# A nanobody against a CBS-domain protein

The starting design is a nanobody whose CDR loops lie along a helix of its target, a putative signal-transduction protein with CBS domains from Alphaproteobacteria. Every structure and effect described here is computed by modelling, and none is measured.

Target sequence: MNQSFFLPVREVMTRDPQRIDGMATVREALARMENRGISSLVVDRRDERDEFGLLLAADIAREAIGKNRPLSRTNIYEIMTKPAPTVDAEMNIKYAVRFMSQFGMSHCLVLDNRDLVGLVTLRDMTIHYLREAEGR

Starting nanobody: QVKLQESGGGLVQPGGSLRLSCASSVPISSFDVLGWYRQAPGKQRELVAGILPNGITSYADSVKGRFTISRDDAKNTVFLQMNSLTTEDTAVYYCNALDLSGRRQAEYWGQGTQVTVSS

Numbering is sequential along each chain, with no antibody scheme. At one end of the interface, binder V33, L52 and I56 cover the target's F99/F103 patch, while binder L47 and S58 meet target Q102. At the other, CDR3 rests on target M91 and Y95 and forms salt bridges to target E90 and R98. All replacements are in the binder.

## CDR1 and the base of CDR3

The first candidate is D32→S/E107→D. D32 has no stable contact, while E107 rests on target Y95 and pairs with target R98. The change is predicted to improve binding, and it becomes the running best.

D107 keeps both interactions, and S32 grazes target F99. Binder N96 gains a hydrogen bond to target R98, and binder L100 gains packing on target V87 and a backbone hydrogen bond to target D88, though binder L52 and Q105 lose some contacts. The shorter acid may help reseat CDR3, but neither replacement is tested alone.

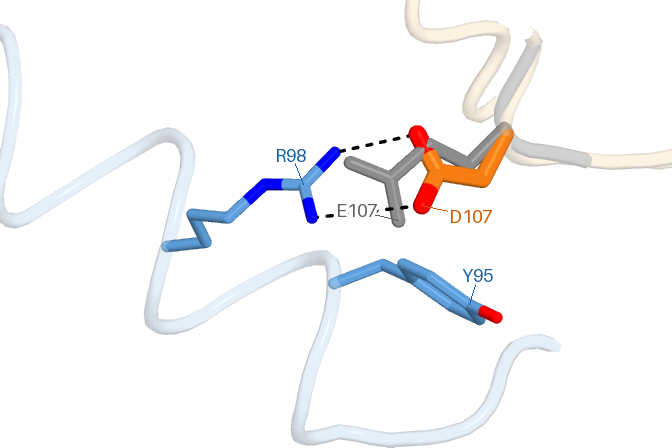
E107→D beside target Y95 and R98, with the old side chain gray, the new one orange and the target blue. The close-ups each come from a single predicted structure, whose polar contacts are dashed; the text follows the consensus of the predictions, so the two can differ.

## CDR2 and the aromatic patch

In G50→N/L52→Y/I56→M/S58→K, G50 and I56 start at the patch's edge, L52 lies on target F103, and S58 hydrogen-bonds to the backbone of target Q102. Where these replacements are made, predicted affinity slips sharply. The model finds no reliable pose, so there are no new contacts to read. Crowding is plausible, since lysine is much longer than the serine it displaces.

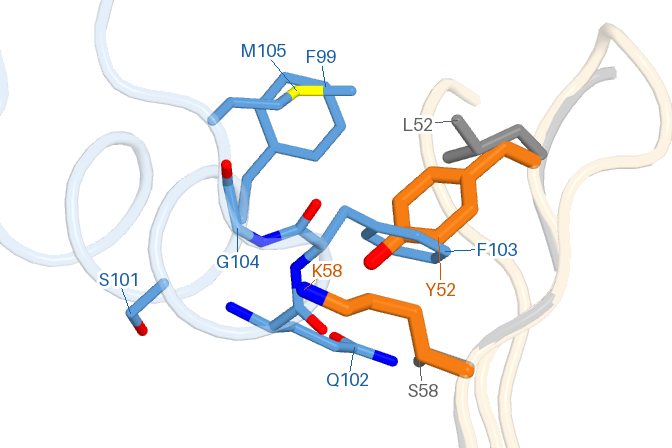
L52→Y and S58→K laid onto the earlier pose near target F99, Q102 and F103.

L52→Y/A106→L alters the leucine on target F103 and an alanine against target M91 and Y95. The predicted outcome is a large loss of affinity, with no dependable pose. Both side chains grow at sites already in contact, and either may fit poorly.

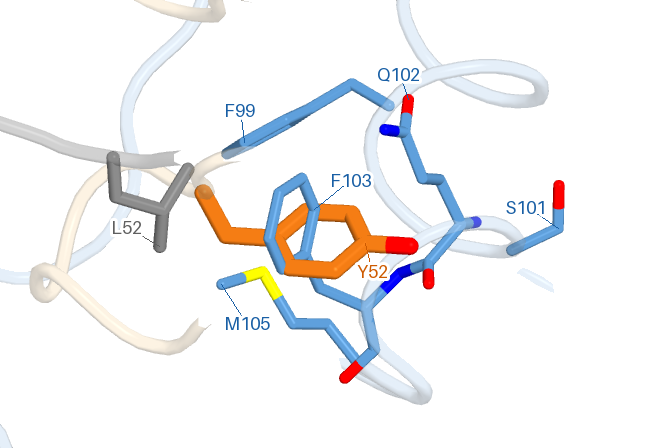
L52→Y laid onto the earlier pose near target F99 and F103.

## Along the target helix

L98→V/D99→E changes a leucine on target Y95 and an aspartate that brushes target M91. This candidate is predicted to underperform the running best by far, and its placement is uncertain. Valine, shorter and branched near the backbone, may meet the tyrosine less well.

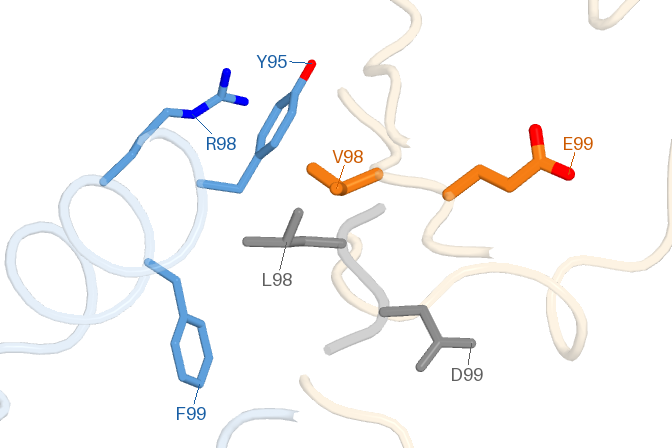
L98→V and D99→E near target Y95, R98 and F99.

V33→N/L52→G acts on the valine against target F99 and F103 and the leucine against target F103. Under this pair, computed affinity moves steeply downward, and no clear pose emerges. A polar amide and a glycine probably leave these rings without enough nonpolar cover.

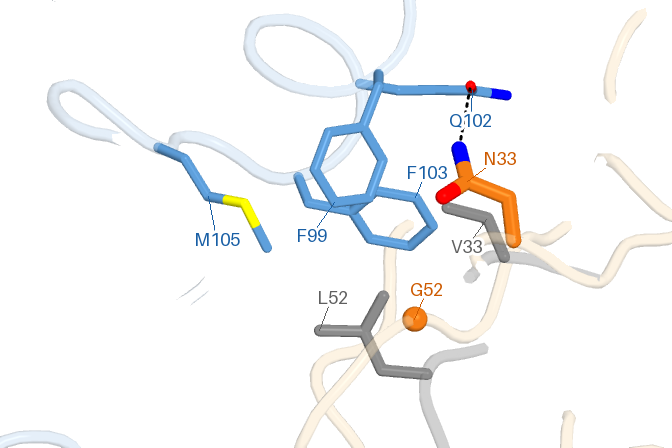
V33→N and L52→G near target F99 and F103.

Next is L34→N/G55→R/S58→V/D107→E. L34 and G55 have no lasting target contact, S58 bonds to target Q102, and D107 pairs with target R98. The set is predicted to weaken binding greatly, leaving the pose unresolved. Valine lacks serine's hydrogen-bonding hydroxyl, and L34→N could also disturb the nanobody's own core.

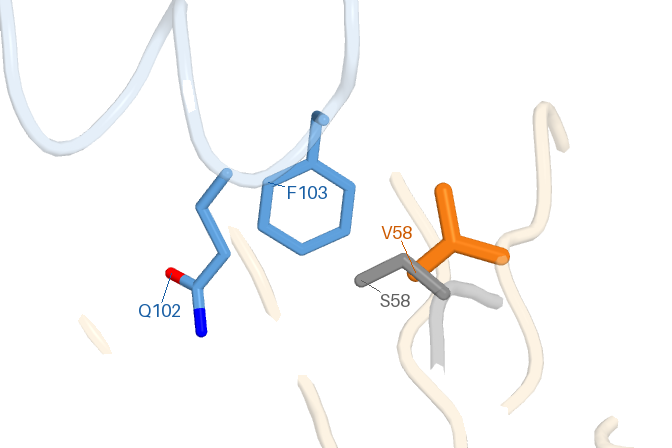
S58→V beside target Q102 and F103.

T57→Y/N96→D/L100→Y/S101→D involves two light contacts, T57 at target F103 and S101 at target D88 and M91. It also involves N96, bonded to target R98, and L100, nestled among target V87, M91, Y95 and F99. With these replacements, modelled affinity slips a long way, and no pose is convincing. Tyrosine may fit the leucine's site badly, and D101 could repel target D88.

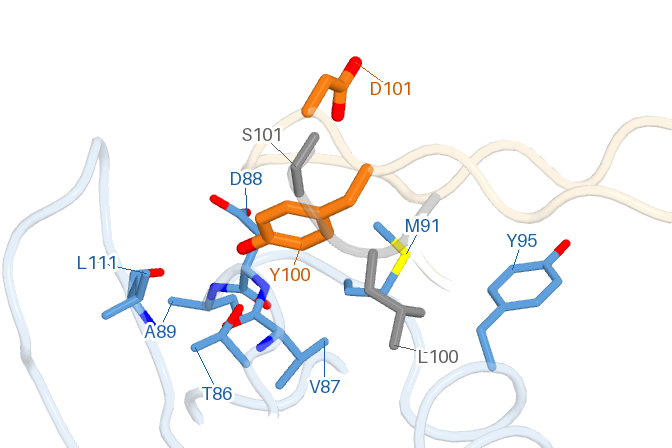
L100→Y and S101→D laid onto the earlier pose near target V87, D88, M91 and Y95.

N96→D/L98→I makes conservative changes to the residues touching target R98 and Y95, respectively. The prediction is a large loss of affinity, without a trustworthy pose. An acid near an arginine looks attractive, but D96 might clash in charge with binder D107, and isoleucine branches early, as valine does. The cause remains open.

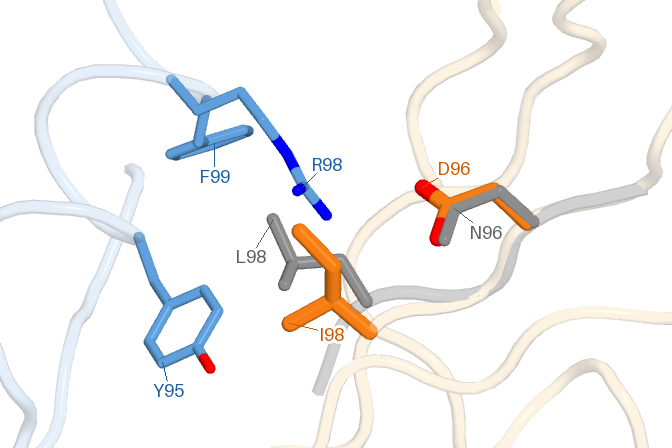
N96→D and L98→I laid onto the earlier pose near target Y95, R98 and F99.

G50→L/S58→K/S101→R/D107→P changes G50 and S58 beside target Q102 and F103, S101 near target D88, and the acid paired with target R98. Its predicted standing is far below the running best, with no settled pose. Proline cannot form that salt bridge, and the larger CDR2 side chains may crowd the helix.

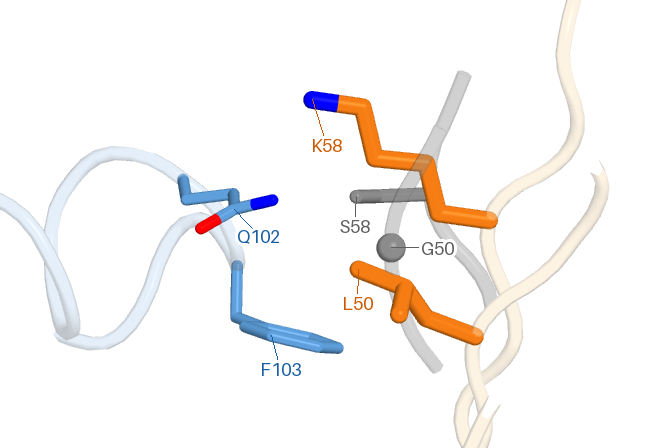
G50→L and S58→K beside target Q102 and F103.

## The two ends of the interface

V33→L/I56→Y/T57→W/L100→Y enlarges V33 on the aromatic patch, I56 and T57 at its margin, and L100 in its nonpolar site. Under this set, predicted affinity moves downward.

The pose shifts. L33 still covers both phenylalanines, Y56 reaches target P83, P85 and M105, and W57 makes no stable contact. Y100 touches target D88 and M91 but gives up target V87, Y95 and F99 and the backbone bond, while binder S58 loses its bond to target Q102. The new peripheral contacts apparently do not repay these losses.

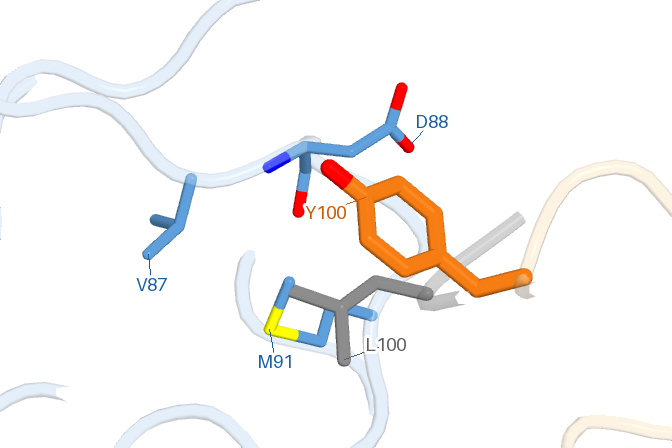
L100→Y near target V87, D88 and M91, with the old binder laid onto the new pose.

S58→V/D99→R/S101→L/D107→E alters the partners of target Q102 and R98, plus two residues that skim target M91. It is predicted to weaken binding severely.

In a shifted pose, V58 touches only target F103, R99 and L101 find no steady partner, and E107 keeps the salt bridge but leaves target Y95. Binder N96 and L100 lose their hydrogen bonds, suggesting that the interface is loosened at both ends.

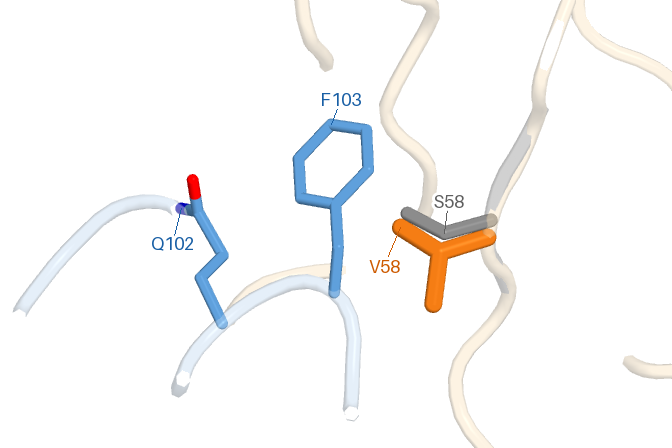
S58→V beside target Q102 and F103, with the old binder laid onto the new pose.

In S32→H/I51→L/N96→A/S101→G, only N96 starts with a firm contact, its bond to target R98. The others graze target F99, F103 and D88, in that order. Here, expected affinity slips badly and the pose is undetermined. Alanine cannot make N96's bond, though the other replacements may share the cost.

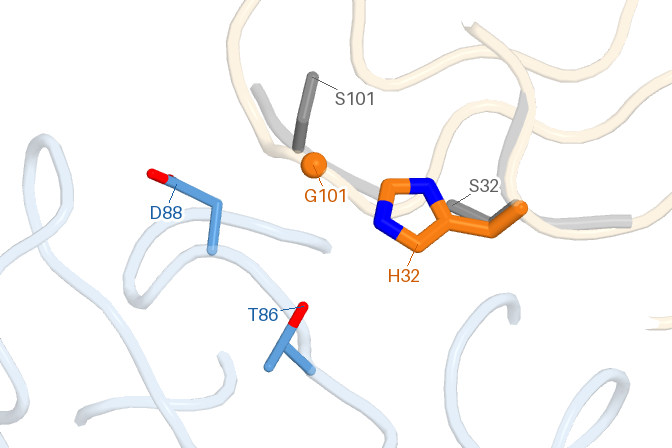
S32→H and S101→G laid onto the earlier pose, with target T86 and D88 drawn.

## CDR3 and its supporting contacts

L52→G/L100→F changes the leucine on target F103 and the one reaching target V87, M91, Y95 and F99. The predicted outcome is a loss of affinity. G52 only skims target F103, although binder P53 and I56 pick up packing on the patch. F100 retains only target M91 and F99, the backbone bond to target D88 goes, and binder N96 releases target R98.

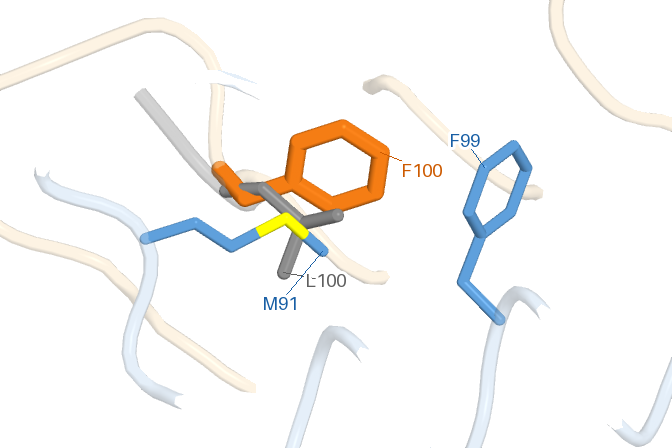
L100→F beside target M91 and F99, with the old binder laid onto the new pose.

L52→R/L100→F starts from the same two leucines and contacts. It is predicted to underperform the running best. R52 lies against target F99 and F103, yet the same CDR3 contacts disappear. Because those losses recur with very different residues at binder position 52, the ring at position 100 is the likelier cause.

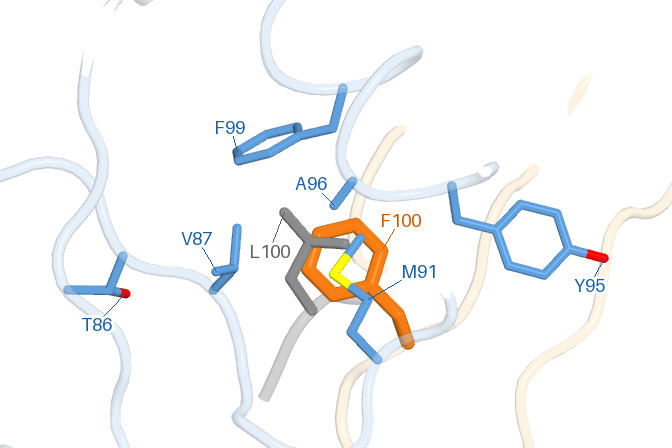
L100→F among target V87, M91, Y95 and F99.

S32→D/S101→L/G102→S/D107→E restores the two starting acids and changes two residues lightly touching target D88 and M91. S32 currently grazes target F99, and D107 pairs with target R98. Under this set, computed affinity moves far downward, with no credible pose. Undoing the earlier gain may contribute, but the contacts offer no full explanation.

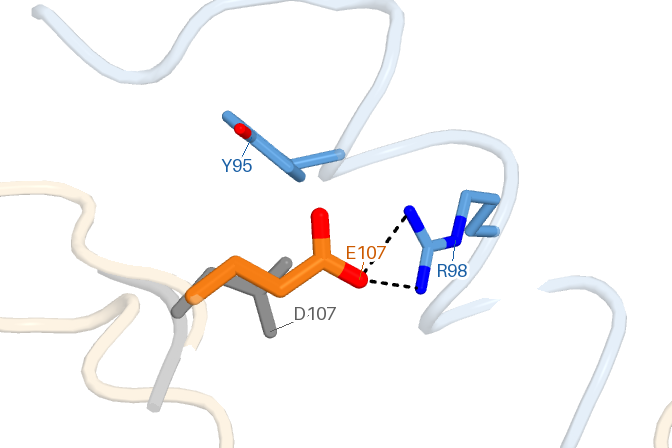
D107→E beside target Y95 and R98.

T57→S/N96→D/L100→D/D107→E alters T57 near target F103, both partners of target R98, and L100 in its nonpolar site. It is predicted to weaken binding drastically, and the model cannot place it reliably. Burying aspartate among hydrophobic side chains, close to target D88, is probably costly.

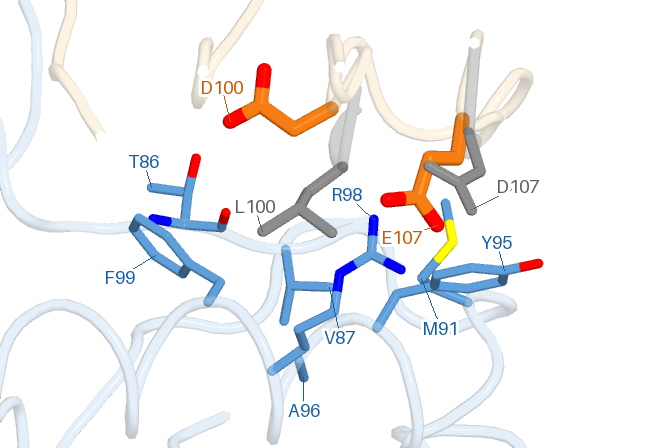
L100→D and D107→E laid onto the earlier pose near target V87, M91, Y95 and R98.

I56→K/D99→N/S101→L/G102→S changes four light contacts: I56 at target F103, and the other three around target M91 and D88. Where these replacements are made, predicted affinity climbs, and they are carried forward.

K56 packs against target F103 and L101 against target T86 and V87, while N99 and S102 remain marginal. Binder L52 regains target F99, and binder R103 forms a salt bridge with target D88. Added packing and less negative charge near the acidic target residues may both help. S101→L also appears in two much poorer candidates, so any benefit seems to depend on context.

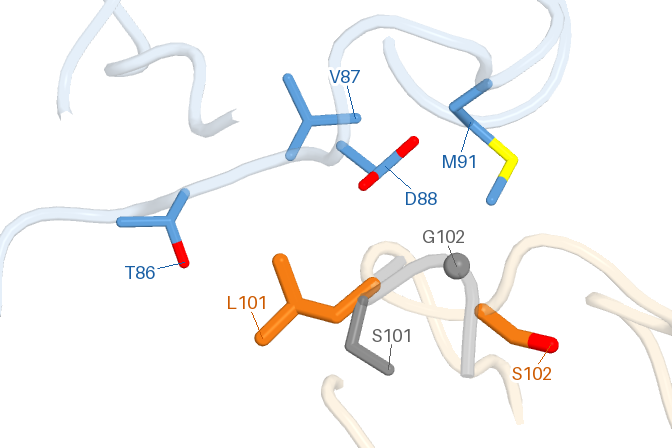
S101→L and G102→S near target T86, V87, D88 and M91.

## The whole complex

The best design overall carries D32→S/I56→K/D99→N/S101→L/G102→S/E107→D. Its interface is modelled with confidence, and it is predicted to bind far better than the start.

Final nanobody: QVKLQESGGGLVQPGGSLRLSCASSVPISSFSVLGWYRQAPGKQRELVAGILPNGKTSYADSVKGRFTISRDDAKNTVFLQMNSLTTEDTAVYYCNALNLLSRRQADYWGQGTQVTVSS

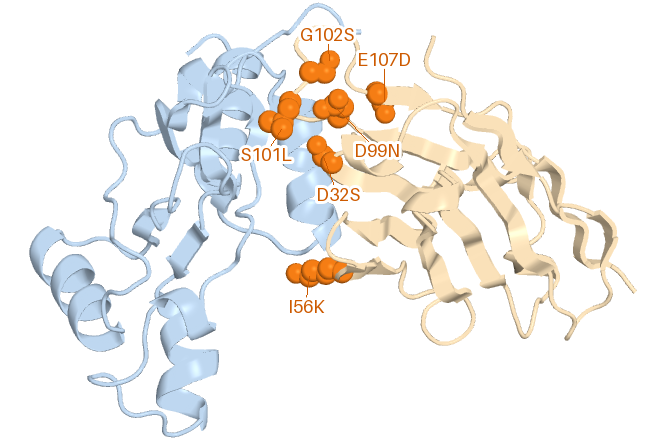
The final complex, with the target pale blue, the binder pale orange and the changed side chains as orange spheres.

## What this target wants

The predictions favor nonpolar cover for target F99 and F103, supplied by binder V33 and L52 with K56 alongside. They favor the small hydroxyl side chain of binder S58 at target Q102, supported by binder L47.

In CDR3, they favor L98 and a small A106 against target Y95, and leucine at position 100, where it packs on target V87, Y95 and F99 and bonds through its backbone to target D88. Binder L101 extends the packing to target T86. Charges are matched by binder D107 at target R98, with N96 kept neutral, and by binder R103 at target D88 and D112.

Candidates fare worse with rings or an acid at binder position 100, lysine or valine at 58, early-branching side chains at 98, or replacements at 52 or 96. All of these come in combination with other changes, so each warning is an inference.